The target is the energy transducer TonB from Flavobacterium.

Target sequence: MKNLFFLILLFSFQTVLSQDNESSVAAGEELIYNVTDIDVKAEFPGGMDKFYKYFMKNFVRPENRIPGKILLSFVIESDGSIKRVQVVKSDVDEAFENEAIRILKLSPKWIPAEKDGKKVRTLLFFPVNS

Starting nanobody, numbered sequentially along the chain: DVQLVESGGGLVQAGGSLGLSCAASGTISVILSAGWYRQAPGKQREMVATSYANGRTSYADSAKGRFTISRDNAKNTVYLQMNSLKPEDTAVYYCNYQILTSSDREVAYWGQGTQVTVSS

Every structure and every verdict on binding here comes from computation, not from experiment.

What does leucine in place of Gln98, a binder CDR3 residue that rests against the target's Thr36, do to binding? It strengthens predicted binding, and this design becomes the template, the best so far and the base for the next substitution. The binder shifts its pose, and Leu98 only grazes the target's Val35 and Thr36. Such light contact doesn't explain the gain, though the altered pose may contribute.

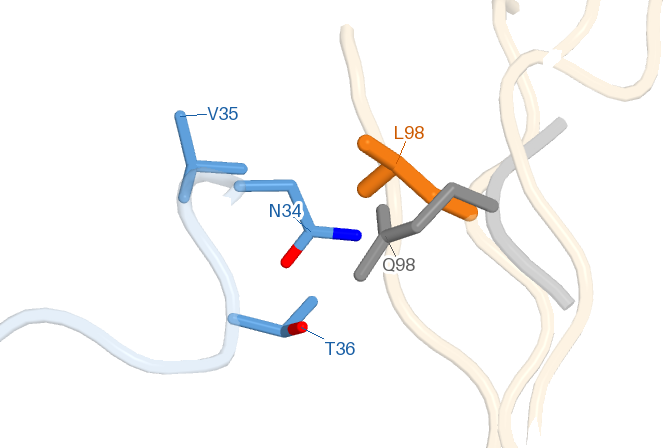
Leucine (orange) in place of the binder's Gln98 (gray), with the target's Asn34, Val35 and Thr36 in blue. Dashes in these pictures mark polar contacts in a single prediction; only those that persist from model to model count as bonds in the text.

The binder's Leu32, in CDR1, lies against the target's Phe125. Would isoleucine in its place strengthen, weaken or preserve binding? It weakens it greatly, by this estimate, so Leu32 stays. The binder can no longer be placed on the target with confidence. Isoleucine is just as large and greasy as leucine but branches nearer the backbone, which suggests that shape matters here.

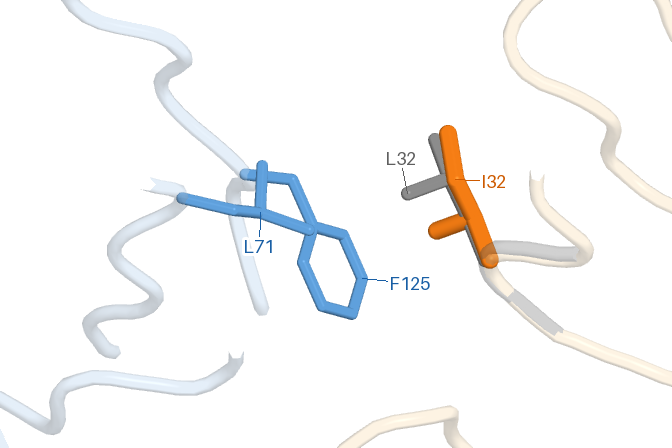
Isoleucine in place of Leu32, overlaid on the template's pose, with the target's Leu71 and Phe125.

Is tyrosine in place of Leu100, which sits in the binder's CDR3 against the target's Pro127, good or bad news for binding? Very bad news, the prediction says, and the template keeps leucine. Tyr100 still meets Pro127, but the pose moves and the binder's Asp104 loses its own contact with that proline. The larger ring probably needs room that the original arrangement cannot offer.

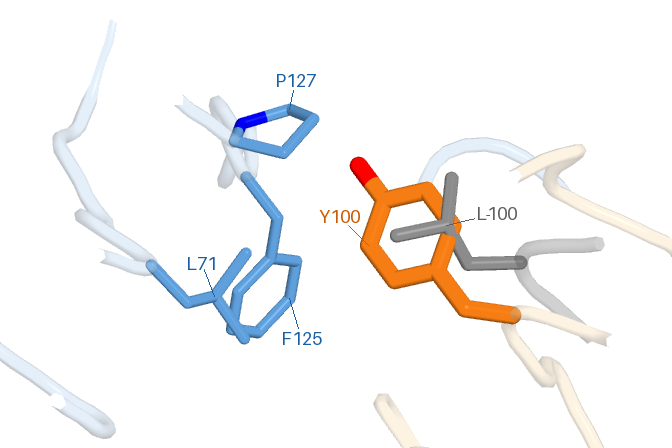
Tyrosine in place of Leu100, with the target's Leu71, Phe125 and Pro127.

Also in CDR3, the binder's Asp104 forms a salt bridge with the target's Lys69 and touches its Pro127. Does arginine in place of Asp104 tighten or loosen the complex? It loosens the modelled complex severely and is dropped. No reliable pose emerges. A likely reason is that reversing the charge turns an attraction to the positive lysine into a repulsion.

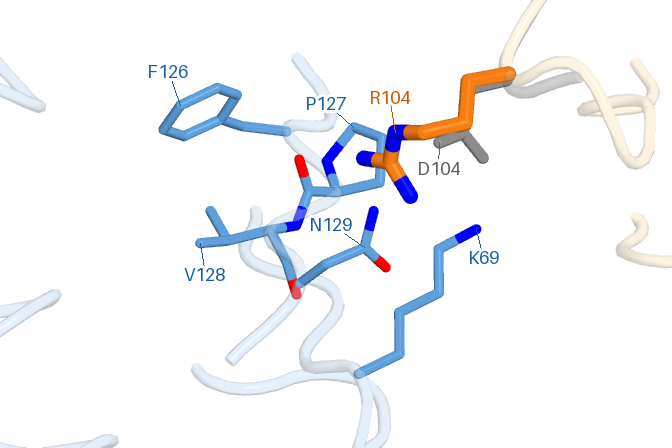
Arginine in place of Asp104, overlaid on the template's pose, with the target's Lys69, Pro127 and Asn129.

In CDR2, the binder's Tyr52 nestles against the target's Asn34, Leu123 and Phe125. What happens with phenylalanine in its place? Predicted binding becomes much stronger, and Phe52 joins Leu98 in the template. The ring keeps the same partners, while the binder's Arg56 gains a salt bridge to the target's Glu29 and the binder's Ser58 gains a hydrogen bond to the backbone of the target's Ile32. Only a hydroxyl has gone. Burying that group without a good partner is costly, so removing it may let the loop settle more comfortably.

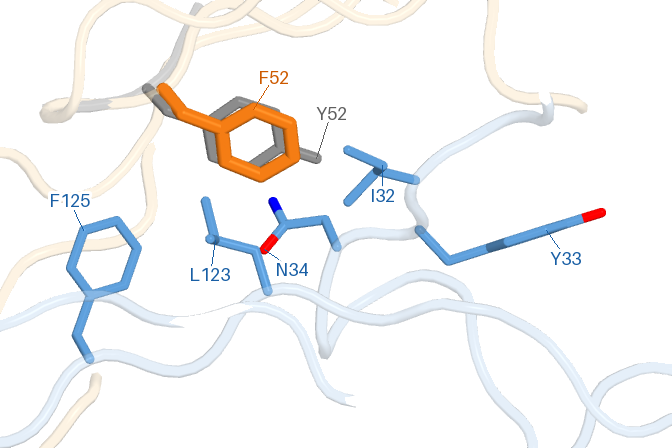
Phenylalanine in place of Tyr52, with the target's Ile32, Asn34, Leu123 and Phe125.

The binder's Asn54, in CDR2, makes a hydrogen bond to the target's Ser73 and a backbone hydrogen bond with its Gln86. What is the best estimate for glutamine in place of Asn54: stronger, weaker or unchanged binding? Far weaker, as computed, so the template stands. The model finds no convincing way to seat the binder. Glutamine carries the same amide one carbon farther out, which may overshoot the serine.

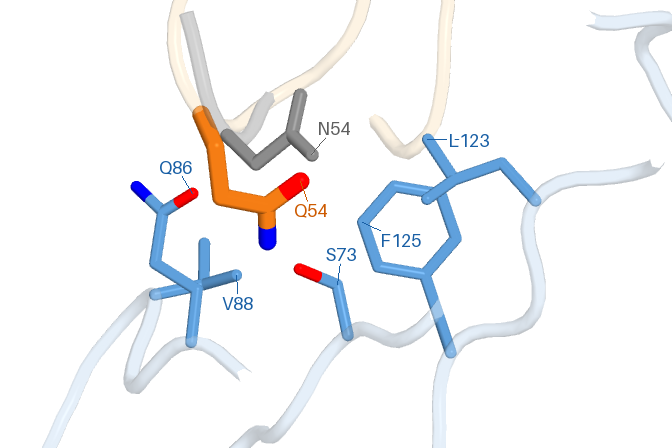
Glutamine in place of Asn54, overlaid on the template's pose, with the target's Ser73, Gln86 and Val88.

At the base of CDR3, the binder's Asn96 just brushes the target's Thr36. Is isoleucine in its place welcome news or unwelcome? Most unwelcome: predicted binding falls steeply, and Asn96 is kept. The binder's position on the target becomes uncertain. So faint a contact cannot account for this, though the asparagine might help to support the loop.

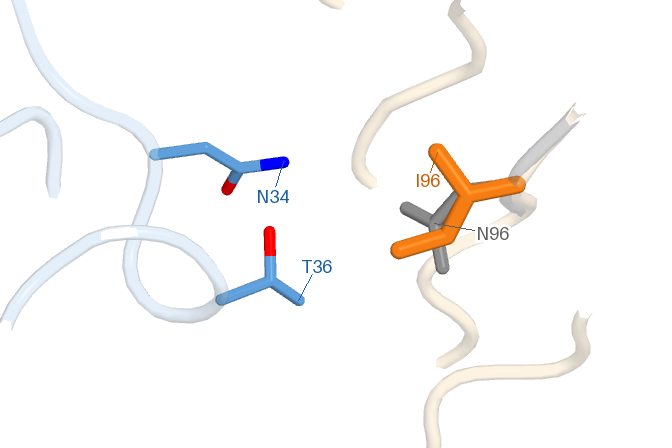
Isoleucine in place of Asn96, overlaid on the template's pose, with the target's Asn34 and Thr36.

The binder's Leu98 lightly touches the target's Asn34, Val35 and Thr36. Does isoleucine in place of Leu98 make the complex tighter or looser? Looser, in the model, so leucine remains. Ile98 presses on Thr36, and the binder's Asn54 picks up the target's Leu123, but the binder's Arg56 ends up near the target's Arg121. That meeting of positive charges may offset the added packing. With glutamine and now isoleucine both trailing leucine, closer contact with Thr36 seems no advantage in itself.

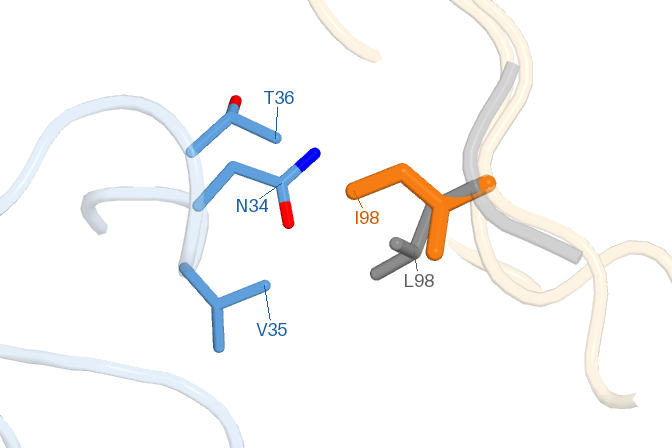
Isoleucine in place of Leu98, with the target's Asn34, Val35 and Thr36.

How does binding respond to isoleucine in place of Leu100, the binder's hydrophobic contact with the target's Pro127? It is predicted to weaken sharply, and the substitution is set aside. Ile100 still lies on the proline, and the binder's Leu32 even adds a contact with the target's Leu71. The contacts leave this loss unexplained; perhaps branching near the backbone suits CDR3 poorly here.

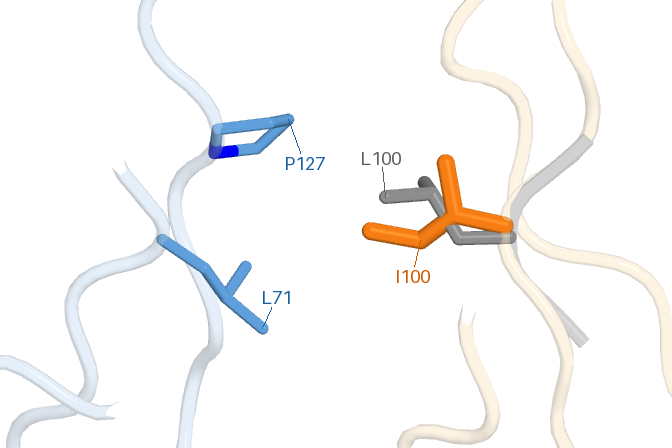
Isoleucine in place of Leu100, with the target's Leu71 and Pro127.

Would you expect asparagine in place of the binder's Asp104, which pairs with the target's Lys69 and leans on its Pro127, to strengthen, weaken or preserve binding? The estimate is a large weakening, so Asp104 stays. There is no trustworthy pose to inspect. Asparagine has nearly the shape of aspartate without the charge, so this result, together with the arginine design, points to the negative charge as the feature that matters.

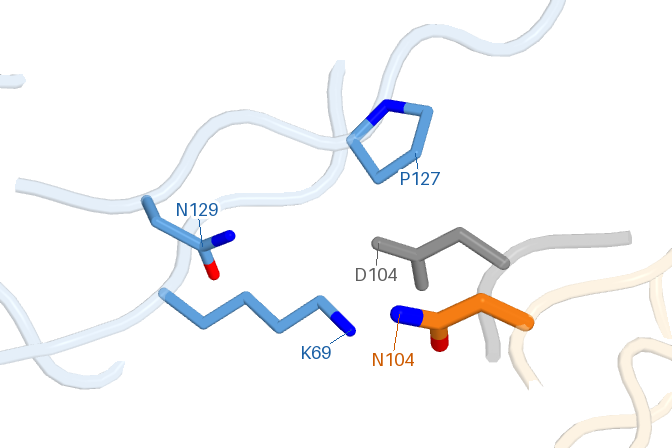
Asparagine in place of Asp104, overlaid on the template's pose, with the target's Lys69, Pro127 and Asn129.

Is it good or bad news to have proline in place of the binder's Asn54, which hydrogen-bonds with the target's Ser73 and Gln86? Very bad for predicted binding, and the template is unchanged. Pro54 trades those bonds for packing against the target's Gln86 and Val88. Elsewhere the binder gains contacts with the target's Ile32, Leu71 and Glu29 backbone, but its Ala53 leaves the target's Phe125 and its Leu100 leaves the target's Pro127. Proline has neither a polar side chain nor a backbone NH, and the new contacts apparently cannot repay the losses.

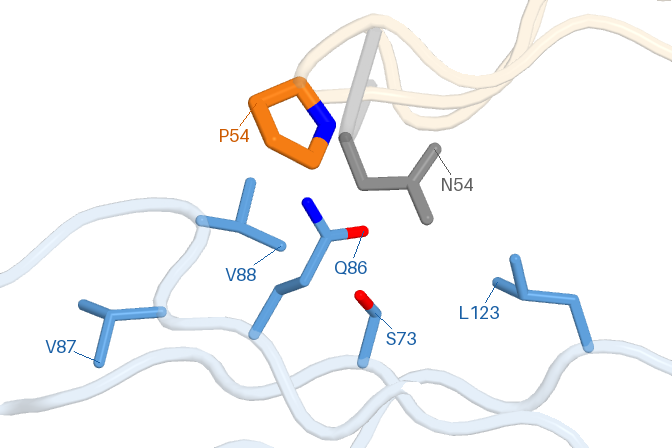
Proline in place of Asn54, with the target's Ser73, Gln86 and Val88.

Now that the template carries Phe52, does tyrosine in place of its Leu100, still resting on the target's Pro127, tighten or loosen the complex? It again loosens the modelled complex greatly and is discarded. Tyr100 holds on to the proline, but the binder's Asp104 loses it once more, and the binder's Phe52 parts from the target's Phe125. The same trouble in both backgrounds suggests that the ring crowds this spot.

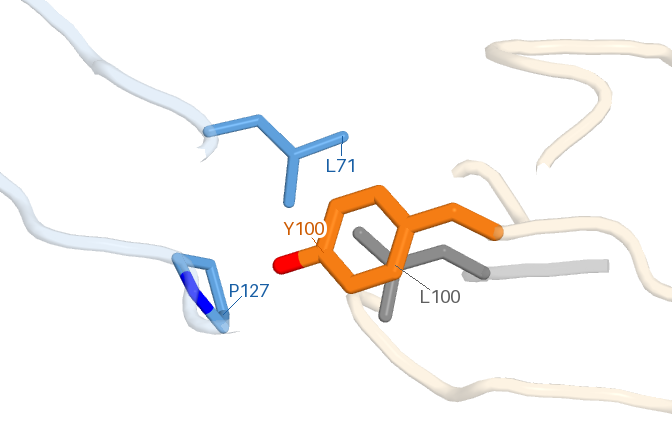
Tyrosine in place of Leu100, with the target's Leu71 and Pro127.

The binder's Ala53, in CDR2, tucks against the target's Phe125. What does valine in its place do? It weakens computed binding by a wide margin, so alanine is retained. Val53 reaches both Val88 and Phe125 of the target, and the binder's Asn54 adds a hydrogen bond to the target's Gln86, but the binder's Phe52 loses Phe125. The extra bulk may wedge those aromatic rings apart.

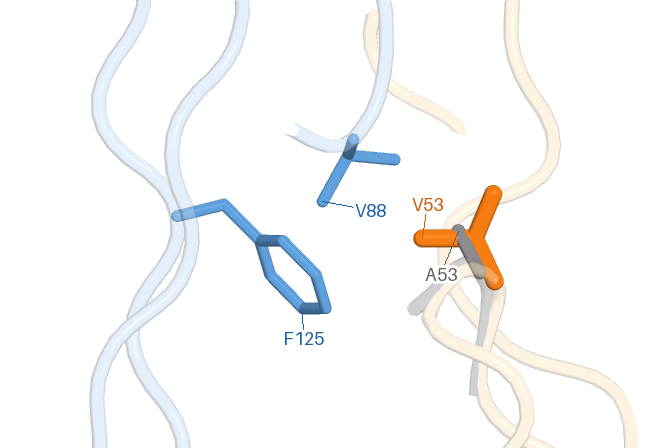
Valine in place of Ala53, with the target's Val88 and Phe125.

Should isoleucine in place of the binder's Phe52, whose ring meets the target's Asn34, Leu123 and Phe125, leave binding stronger, weaker or the same? Much weaker, by this estimate, and Phe52 stays. The prediction no longer settles on a dependable pose. Being hydrophobic is apparently not enough: a flat ring can probably span these partners in a way that a short, branched chain cannot.

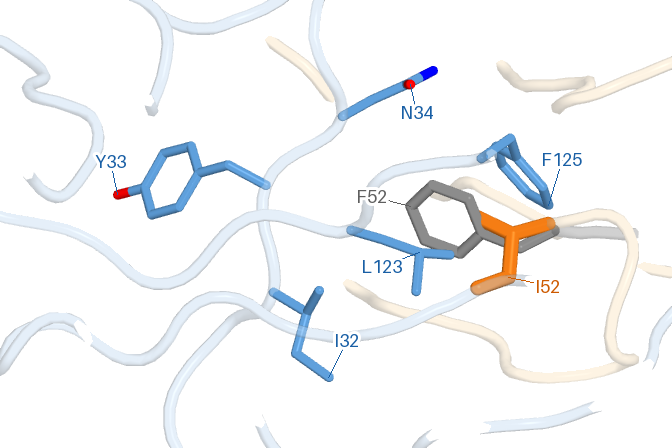
Isoleucine in place of Phe52, overlaid on the template's pose, with the target's Asn34, Leu123 and Phe125.

What news does leucine in place of Asn54 bring, given that this binder residue hydrogen-bonds with the target's Ser73 and Gln86? Bad news, with a large drop in predicted binding, so asparagine remains. The pose shifts and Leu54 lies against the target's Gln86 and Val88 without those bonds. The binder's Phe52 gains the target's Ile32, while its Leu100 swaps the target's Pro127 for Leu71. Taken with glutamine and proline, this suggests that the site needs both asparagine's polarity and its short reach.

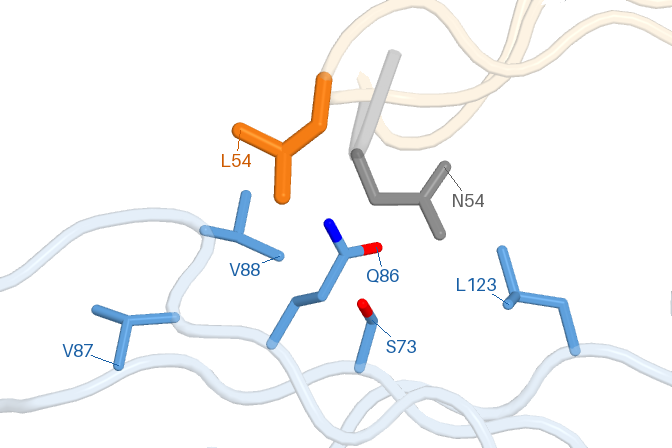
Leucine in place of Asn54, with the target's Ser73, Gln86 and Val88.

The binder's Arg56, in CDR2, forms a salt bridge with the target's Glu29 and also lies against the target's like-charged Arg84. Does isoleucine in place of Arg56 tighten or loosen the complex? It tightens the modelled complex, and Ile56 enters the template. The new side chain rests on the target's Ile32, while the binder's Asn54 draws against the target's Ser73 and Gln86, adding a hydrogen bond to the latter. Relief from repulsion and a new hydrophobic contact plausibly outweigh the lost salt bridge.

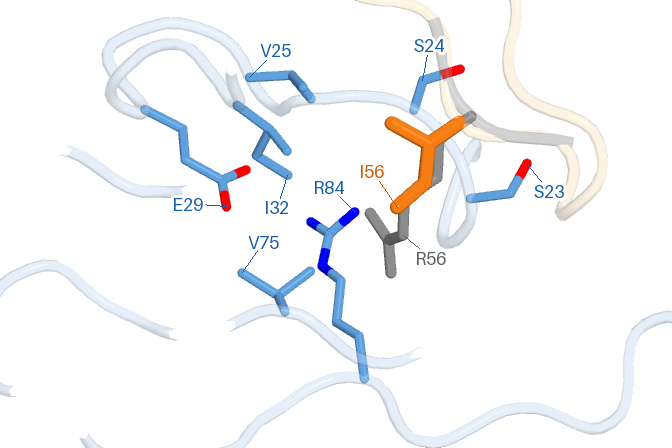
Isoleucine in place of Arg56, with the target's Glu29, Ile32 and Arg84.

What is the effect of proline in place of the binder's Leu100, the neighbor of the target's Pro127? Predicted binding weakens, and leucine keeps its place. Pro100 makes no lasting contact with the target. The binder's Asp104 also loses its salt bridge to the target's Lys69, and its Asn54 slips off the target's Leu123, although its Phe52 gains the target's Ile32. Proline likely both removes a useful side chain and reshapes CDR3.

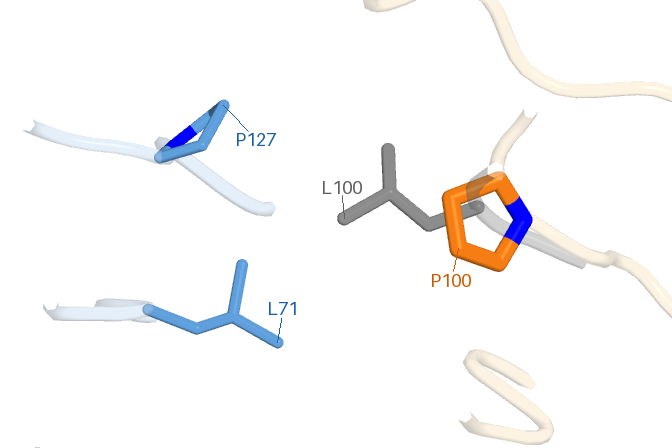
Proline in place of Leu100, with the target's Leu71 and Pro127.

Would glycine in place of Ala53, where the binder touches the target's Phe125, strengthen, weaken or preserve binding? It weakens it, by this estimate, and is not carried forward. Gly53 only skims the target's Val88 and Phe125, and the binder's Phe52 loses Phe125, though its Leu100 gains the target's Leu71. Since valine also falls short, alanine's methyl group seems to be the size that fits.

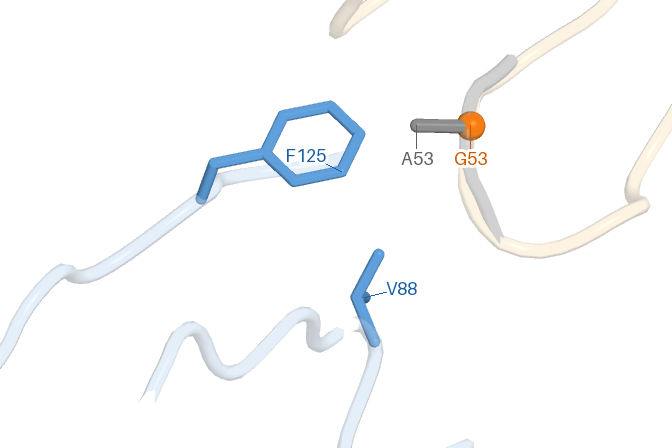
Glycine in place of Ala53, with the target's Val88 and Phe125.

The best design overall has phenylalanine in place of Tyr52, isoleucine in place of Arg56 and leucine in place of Gln98. It is predicted to bind far better than the starting nanobody, and its interface is modelled with confidence.

Final sequence: DVQLVESGGGLVQAGGSLGLSCAASGTISVILSAGWYRQAPGKQREMVATSFANGITSYADSAKGRFTISRDNAKNTVYLQMNSLKPEDTAVYYCNYLILTSSDREVAYWGQGTQVTVSS

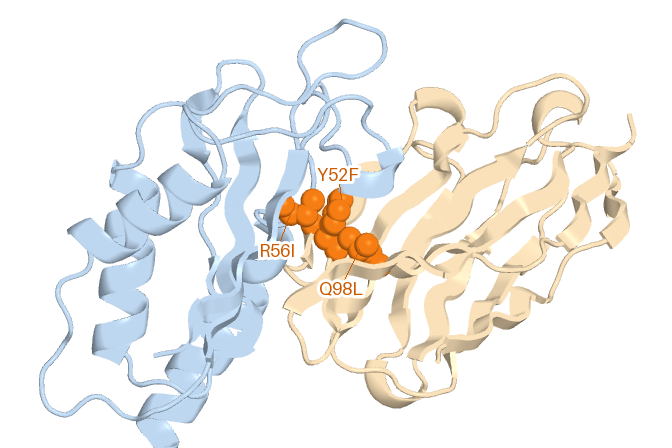
The whole final complex, with the target in pale blue, the binder in pale orange and its substituted Phe52, Ile56 and Leu98 side chains as orange spheres.

For this target, the predictions favor a closely fitted hydrophobic cluster around its Leu123 and Phe125, which the binder supplies with leucine at 32, a hydroxyl-free aromatic ring at 52 and alanine at 53. They also favor leucine at binder position 100, against the target's Pro127, and at 98, where the reason is less clear. At binder position 56 they prefer a neutral, hydrophobic side chain that can meet the target's Ile32.

Polar contacts surround that cluster. The predictions favor the binder's short Asn54 for the target's Ser73 and Gln86, and its negative Asp104 for the target's Lys69, and they support keeping its Asn96. In the final model, the binder's Ser33 also hydrogen-bonds to the target's Asn34, its Tyr37 to the target's Thr36 and Asp37, and its Ser58 to the target's Ile32 backbone, while its Met47 touches the target's Leu31. These last positions are untested.

On the binder, the predictions argue against removing the negative charge at 104, putting a positive charge at 56 beside the target's Arg84, resizing Ala53, and using tyrosine at 100 or proline at 54 or 100. Even substitutions that look mild, such as isoleucine for leucine or glutamine for asparagine, cost predicted binding here, so this surface appears to select for side-chain shape as well as chemistry.